Mutating a nanobody against a Microbacteriaceae nucleotidyltransferase

The target is a nucleotidyltransferase from Microbacteriaceae, or possibly one domain of it: MMLHDRVAVWLDERGVPRRLVYAGERYRVSDAPTVLPATPINEWTMHPTAGLGGGWRFQATTITGDCRVFDVRLDSARNEWVLVGTYE

The starting nanobody, numbered sequentially along its chain: QVQLVESGGGLVQAGGSLRLSCAASGSISSIAMMGWYRQAPGKERELVAAIDTEDGETYYADSVKGRFTISRDNAKNTVYLQMNSLKPEDTAVYYCAALDIVSLGMYWGQGTQVTVSS

This is the structural model for those sequences.
Amino acid sequence: MMLHDRVAVWLDERGVPRRLVYAGERYRVSDAPTVLPATPINEWTMHPTAGLGGGWRFQATTITGDCRVFDVRLDSARNEWVLVGTYE
Amino acid sequence: QVQLVESGGGLVQAGGSLRLSCAASGSISSIAMMGWYRQAPGKERELVAAIDTEDGETYYADSVKGRFTISRDNAKNTVYLQMNSLKPEDTAVYYCAALDIVSLGMYWGQGTQVTVSS
């Protein structure tokens, strides 16, 4: 799967996302984040994307009330979070 | 660009207290989170305490809850870590860190040594 934008994800003391920065906006995680399913091992999964580490799905909200769902994964080779999906 | 300058480390007896300070300068309006991490020899760097620069929400490692307090002054360019009831296990290099909204990354201070003797 092709990666989209880079995001900043801040993890709390237990390693759980609590803050996200996307497109210049600050988001606060507003639900209980869930772990994304592991990347399937099949011909549709590109081997270079196997470097994407743990993934999370969570709802997050700006201070003005804009709310979105985010799917993020850690690119461990670059130590960068990447947005793999976002939904209203 | 953000610059972080730590102070307040040192040698202290178990049960004692220290207060760490971290002054941020530069493009500080883009800082979303500030906090303290520590690294003891042979261990990975771990979160100690953090504060959200917008709403003031705080986070603490379980090992320091009730003993350490993070705070930010009203000018919002300096954060403090009040460390009470210090234990030898708290011995580490303490790093100030800031999450920047523009670069989408962490800025780090140079670190200050805290040594707690028994």
């Amino acid at each position: 799967m092709m990666l989209h934008d880079r995001v900043a994800v801040w993890l709390d003391e237990r390693g759980v996302p609590r803050r996200l920065v996307y497109a210049g906006e600050r988001y606060r995680v507003s639900d209980a984040p869930t772990v994304l399913p592991a990347t399937p091992i099949n011909e549709w999964t590109m081997h270079p994307t196997a470097g994407l580490g743990g993934g999370w799905r969570f709802q997050a909200t700006t201070i003005t009330g804009d709310c979105r769902v985010f799917d993020v994964r850690l690119d461990s080779a670059r130590n960068e979070w990447v947005l793999v999906g976002t939904y209203e | 660009q953000v610059q972080l300058v730590e102070s307040g480390g040192g040698l202290v007896q178990a049960g004692g207290s220290l207060r760490l300070s971290c002054a941020a300068s530069g493009s500080i309006s883009s800082i979303a989170m500030m906090g303290w991490y520590r690294q003891a020899p042979g261990k990975e760097r771990e979160l100690v305490a953090a504060i959200d620069t917008e709403d003031g929400e705080t986070y603490y490692a379980d090992s320091v809850k009730g003993r350490f307090t993070i705070s930010r002054d009203n000018a919002k360019n300096t954060v403090y870590l009040q460390m009470n009831s210090l234990k030898p296990e708290d011995t580490a290099v303490y790093y100030c860190a800031a999450l920047d909204i523009v670069s989408l990354g962490m800025y780090w201070g140079q670190g200050t040594q805290v040594t707690v003797s028994s």

Every structure here, and every gain, loss or tie, is a computational estimate rather than a measurement.

The first trial changes the binder's aspartate 52 to histidine and leucine 104 to asparagine, and the pair is strongly disfavored by the calculation. In the parent, Asp52 in CDR2 forms salt bridges with target Arg19 and Arg28, while Leu104 in CDR3 rests against target Arg6, Val7, Ala8 and Val21. The variant cannot be placed reliably. Either the lost charge or the lost hydrophobic surface could be responsible.

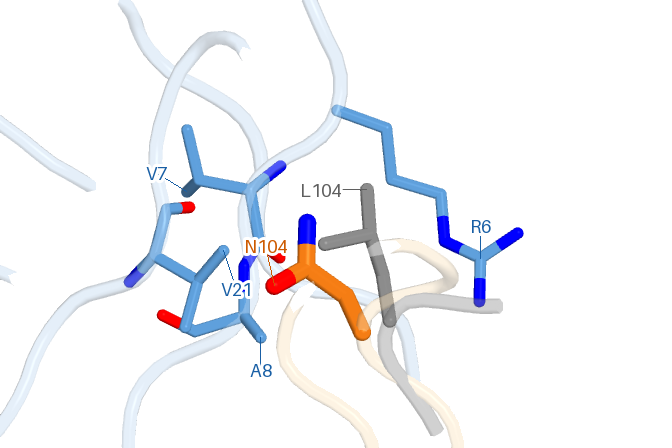
Leucine 104 to asparagine, laid onto the parent's pose near target Arg6, Val7, Ala8 and Val21, with the old side chain gray, the new one orange and target residues blue. Dashes in these pictures mark polar contacts in a single prediction; the text goes by what most predictions agree on, which may be fewer bonds.

Changing glutamate 54 to aspartate makes the modelled interaction much weaker. This CDR2 glutamate pairs with target Arg26 and Arg28, and the variant has no dependable binding mode. Since the charge is preserved, reach probably matters: aspartate is one methylene shorter.

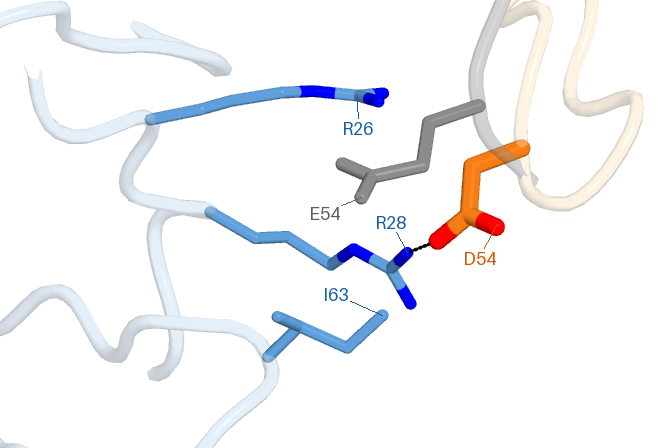
Glutamate 54 to aspartate, with target Arg26, Arg28 and Ile63.

Tyrosine 59 to arginine, also in CDR2, underperforms badly in silico. The tyrosine lies against target Trp10, Asp12 and Arg18 and hydrogen-bonds to Arg19. The model cannot settle on a complex for the variant, plausibly because an aromatic ring gives way to a positive charge beside the target's arginines.

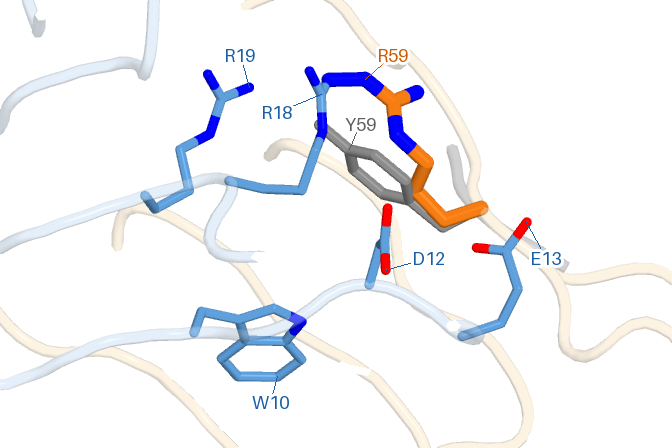
Tyrosine 59 to arginine, with target Trp10, Asp12, Glu13, Arg18 and Arg19.

With serine 29 changed to glutamate, the prediction is essentially unchanged. Both side chains at this CDR1 position only graze target Arg26, so the added charge seems too peripheral to help. The starting design remains the parent.

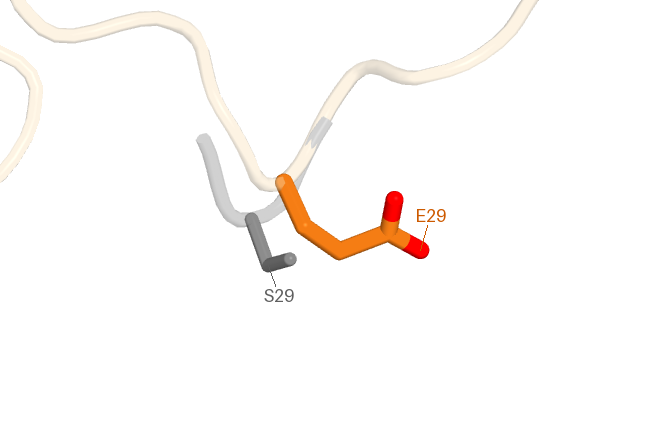
Serine 29 to glutamate, with no target residue near enough to draw.

Isoleucine 101 to threonine outperforms the parent in silico. The CDR3 isoleucine leans on target Val21 and Arg26; threonine keeps the Val21 contact, while binder Asp52 loses its salt bridge to Arg28. These changes do not explain the gain, though a smaller, more polar branched residue may suit a spot beside an arginine. This variant becomes the parent.

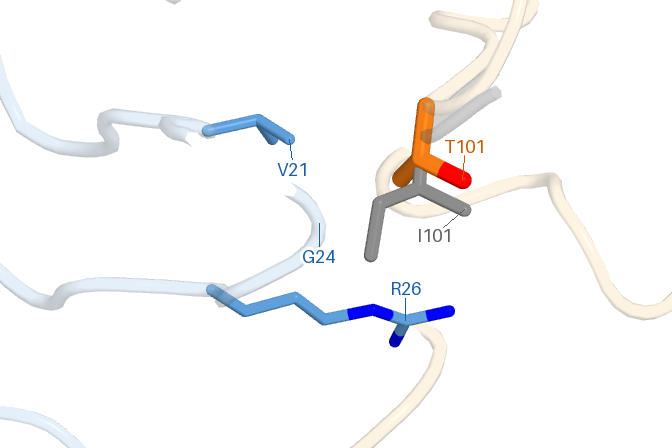
Isoleucine 101 to threonine, with target Val21, Gly24 and Arg26.

Mutating threonine 53 to serine is expected to give a weaker binder. Thr53 in CDR2 hydrogen-bonds to target Arg26, which serine hardly reaches; perhaps threonine's methyl group orients the hydroxyl. Binder Glu54 also loses contact with target Ile63, and the return of the bridge between Asp52 and target Arg28 does not compensate.

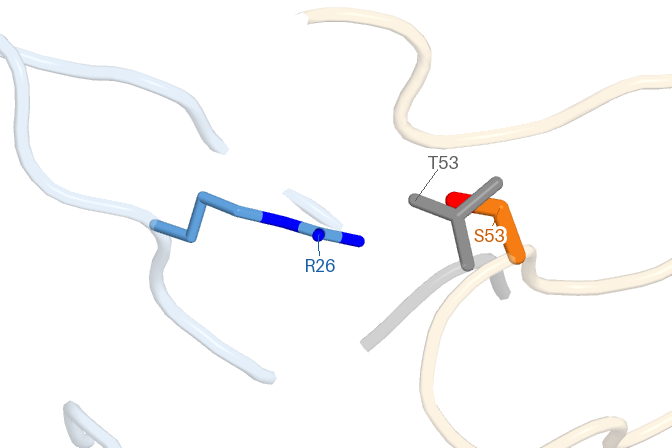
Threonine 53 to serine, with target Arg26.

The next trial combines isoleucine 31 to valine with leucine 99 to valine, and the modelled interaction gets far weaker. In the parent, the backbone of Ile31 in CDR1 hydrogen-bonds to target Arg26, and Leu99 in CDR3 covers target Ala8 and Trp10. No trustworthy complex emerges. Shortening either side chain could loosen the packing, but their effects cannot be separated.

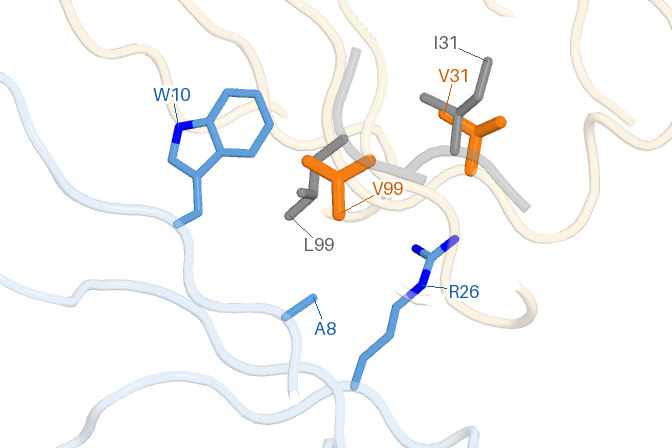
Leucine 99 to valine and isoleucine 31 to valine, with target Ala8, Trp10 and Arg26.

Glutamate 57 to asparagine, together with serine 103 to lysine, is heavily disfavored by the calculation, and the binder's placement becomes uncertain. The first mutation removes a CDR2 salt bridge to target Arg19. The second adds a positive charge where the CDR3 backbone hydrogen-bonds to target Arg6. Either could be costly on this arginine-rich surface.

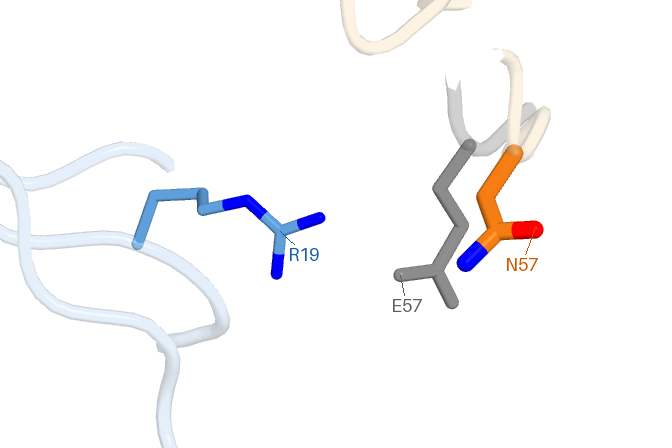
Glutamate 57 to asparagine, with target Arg19.

When tyrosine 59 goes to tryptophan, the modelled interaction gets stronger. The indole stays against target Trp10 and Arg18, gives up Asp12, and packs against Arg19 in place of the tyrosine's hydrogen bond. Binder Leu99 loses contact with Trp10. A broader aromatic face probably suits the flat guanidinium groups here, which also fits the poor showing of arginine at this position. Trp59 joins Thr101 in the parent.

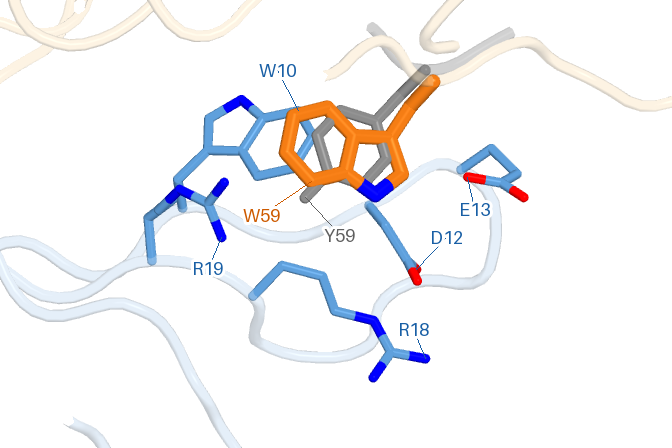
Tyrosine 59 to tryptophan, with target Trp10, Asp12, Glu13, Arg18 and Arg19.

Leucine 104 to glutamate is expected to be a far weaker binder. The glutamate still touches target Val21 and hydrogen-bonds to the backbone of Ala23, but leucine's packing on Arg6, Val7 and Ala8 is gone, as is its backbone hydrogen bond to Arg6. Binder Leu99 also leaves Ala8, although Glu54 gains a salt bridge to target Arg26. This largely nonpolar patch appears to be a poor home for a carboxylate.

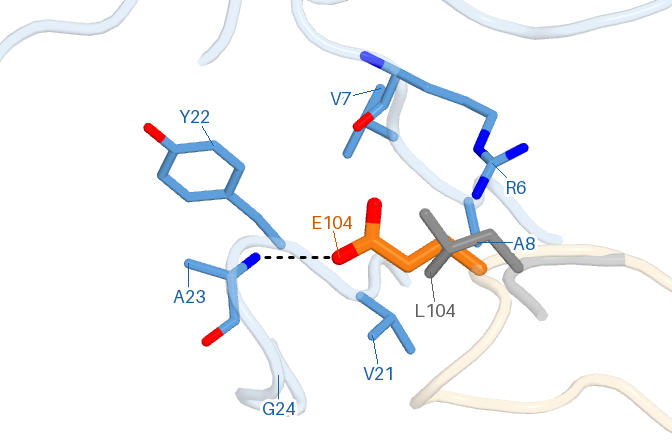
Leucine 104 to glutamate, with target Arg6, Val7, Ala8, Val21 and Ala23.

Replacing threonine 101 with arginine underperforms by a wide margin in silico, leaving no convincing complex. In the current parent, Thr101 nestles against both Val21 and Arg26 of the target. A long cationic side chain would probably crowd that space and repel Arg26.

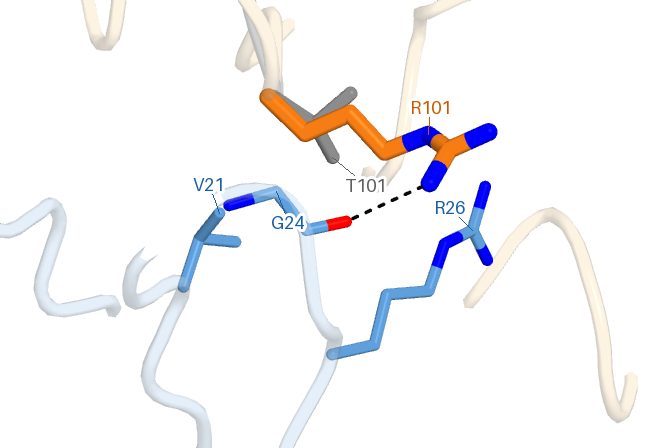
Threonine 101 to arginine, with target Val21, Gly24 and Arg26.

The calculation strongly disfavors leucine 104 to phenylalanine. The ring keeps contact with target Arg6, Val7 and Ala8 but misses Val21, and the backbones of binder residues 103 and 104 both lose their hydrogen bonds to Arg6. Elsewhere, Glu54 picks up target Arg26 and Leu99 regains target Trp10, to no avail. Hydrophobicity alone seems insufficient, since the rigid ring may displace the loop.

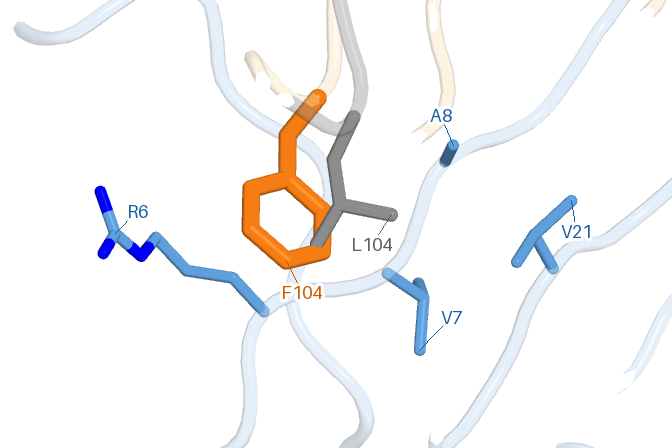
Leucine 104 to phenylalanine, with target Arg6, Val7, Ala8 and Val21.

With leucine 104 changed to serine, the modelled interaction is much weaker and the binder's position is unresolved. Serine is presumably too small and polar to span the target surface from Arg6 to Val21 as leucine does.

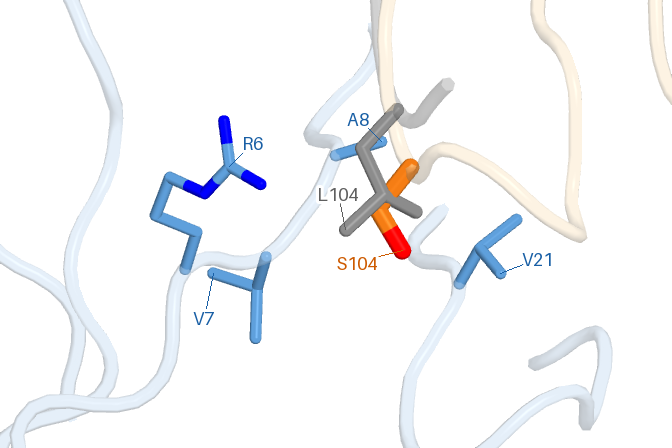
Leucine 104 to serine, with target Arg6, Val7, Ala8 and Val21.

Alanine 32 to valine, paired with leucine 99 to glutamate, falls far short of the parent in silico. Ala32 in CDR1 touches target Arg26 and hydrogen-bonds to it through the backbone, and Leu99 sits on target Ala8. Neither replacement keeps a stable contact. The binder shifts, pulling Trp59 off target Arg18, Thr101 off Val21 and Ser103 off Arg6. A charge at the nonpolar position 99 is a plausible cause, but the valine may contribute.

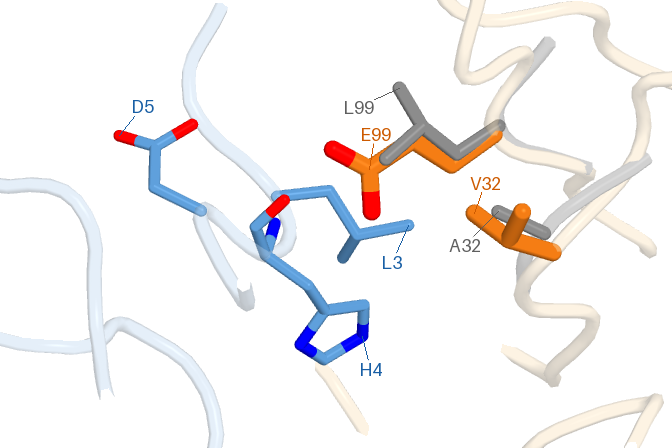
Leucine 99 to glutamate and alanine 32 to valine, with the old binder laid onto the new pose near target Leu3, His4 and Asp5.

Combining aspartate 52 to glycine with leucine 104 to tyrosine is expected to weaken binding greatly, and no credible arrangement is found. Glycine removes the carboxylate that, in this parent, bridges target Arg19 and Arg26. Tyrosine puts a ring where phenylalanine already fared poorly, so the glycine's share of the loss is unknown.

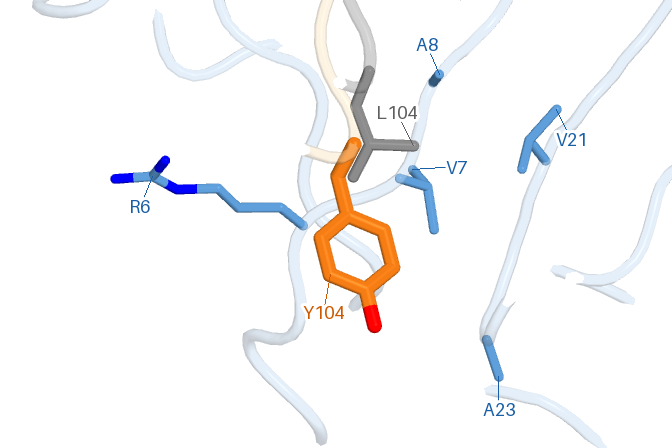
Leucine 104 to tyrosine, with target Arg6, Val7, Ala8, Val21 and Ala23.

Alanine 32 to tryptophan with glutamate 57 to glutamine is favored by the calculation. Trp32 gives up alanine's backbone hydrogen bond to target Arg26 but spreads across Arg19, Val21, Arg26 and Arg28. Gln57 holds target Arg19 by a hydrogen bond instead of a salt bridge. Binder Asp52 and Glu54 gain bridges to Arg28 and Arg26 respectively, while Asp55 loses packing on Arg28 and Leu99 on Ala8. An indole among arginines is an appealing explanation, but neither mutation is tested alone. Both are kept.

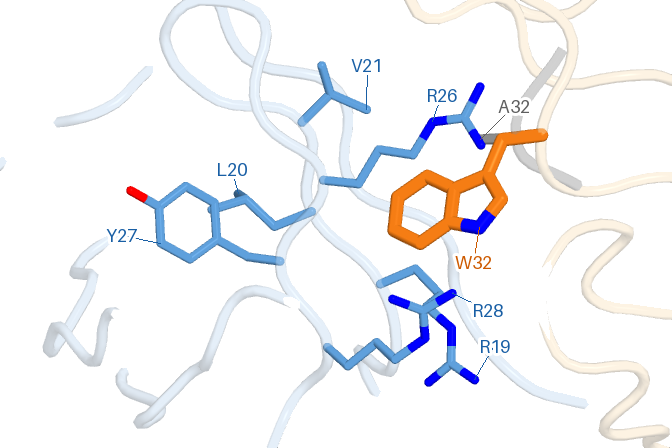
Alanine 32 to tryptophan, with target Arg19, Val21, Arg26 and Arg28.

That variant is the best of the run. It carries Trp32, Gln57, Trp59 and Thr101, has a confidently modelled interface, and is predicted to be a far stronger binder than the starting design.

Its sequence is: QVQLVESGGGLVQAGGSLRLSCAASGSISSIWMMGWYRQAPGKERELVAAIDTEDGQTWYADSVKGRFTISRDNAKNTVYLQMNSLKPEDTAVYYCAALDTVSLGMYWGQGTQVTVSS

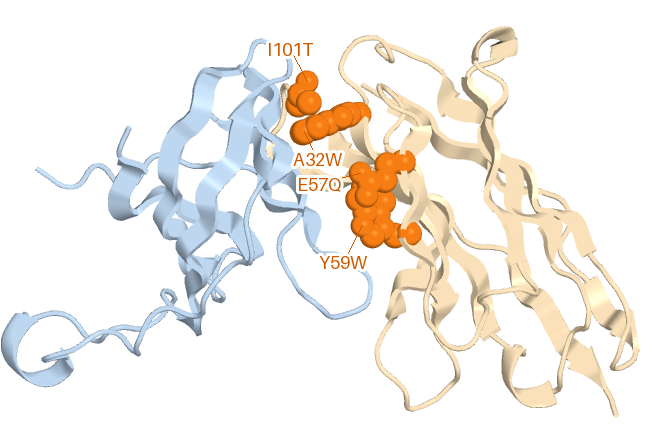
The final complex, with the target pale blue, the binder pale orange and the side chains that differ from the start as orange spheres.

The predictions favor a binder that meets target Arg19, Arg26 and Arg28 with both acids and aromatic rings. Binder Asp52, Glu54 and Asp55 supply the charge, with glutamate's length preferred at 54 and threonine preferred to serine at 53. Tryptophan suits position 59, against target Trp10, Arg18 and Arg19, while Trp32 and a neutral Gln57 are supported only as a pair. Binder Met33, Leu47 and Ala50 complete the cover over target Trp10.

In CDR3, the predictions favor a compact threonine at 101 beside target Val21, and leucine at 104, which fits the nonpolar patch while the loop's backbone hydrogen-bonds to target Arg6. They argue against arginine at 59 or 101 and against charged, small polar or aromatic replacements for Leu104. Changes to Asp52 or Leu99 also call for caution, though these fare poorly only in combinations and are never tested alone.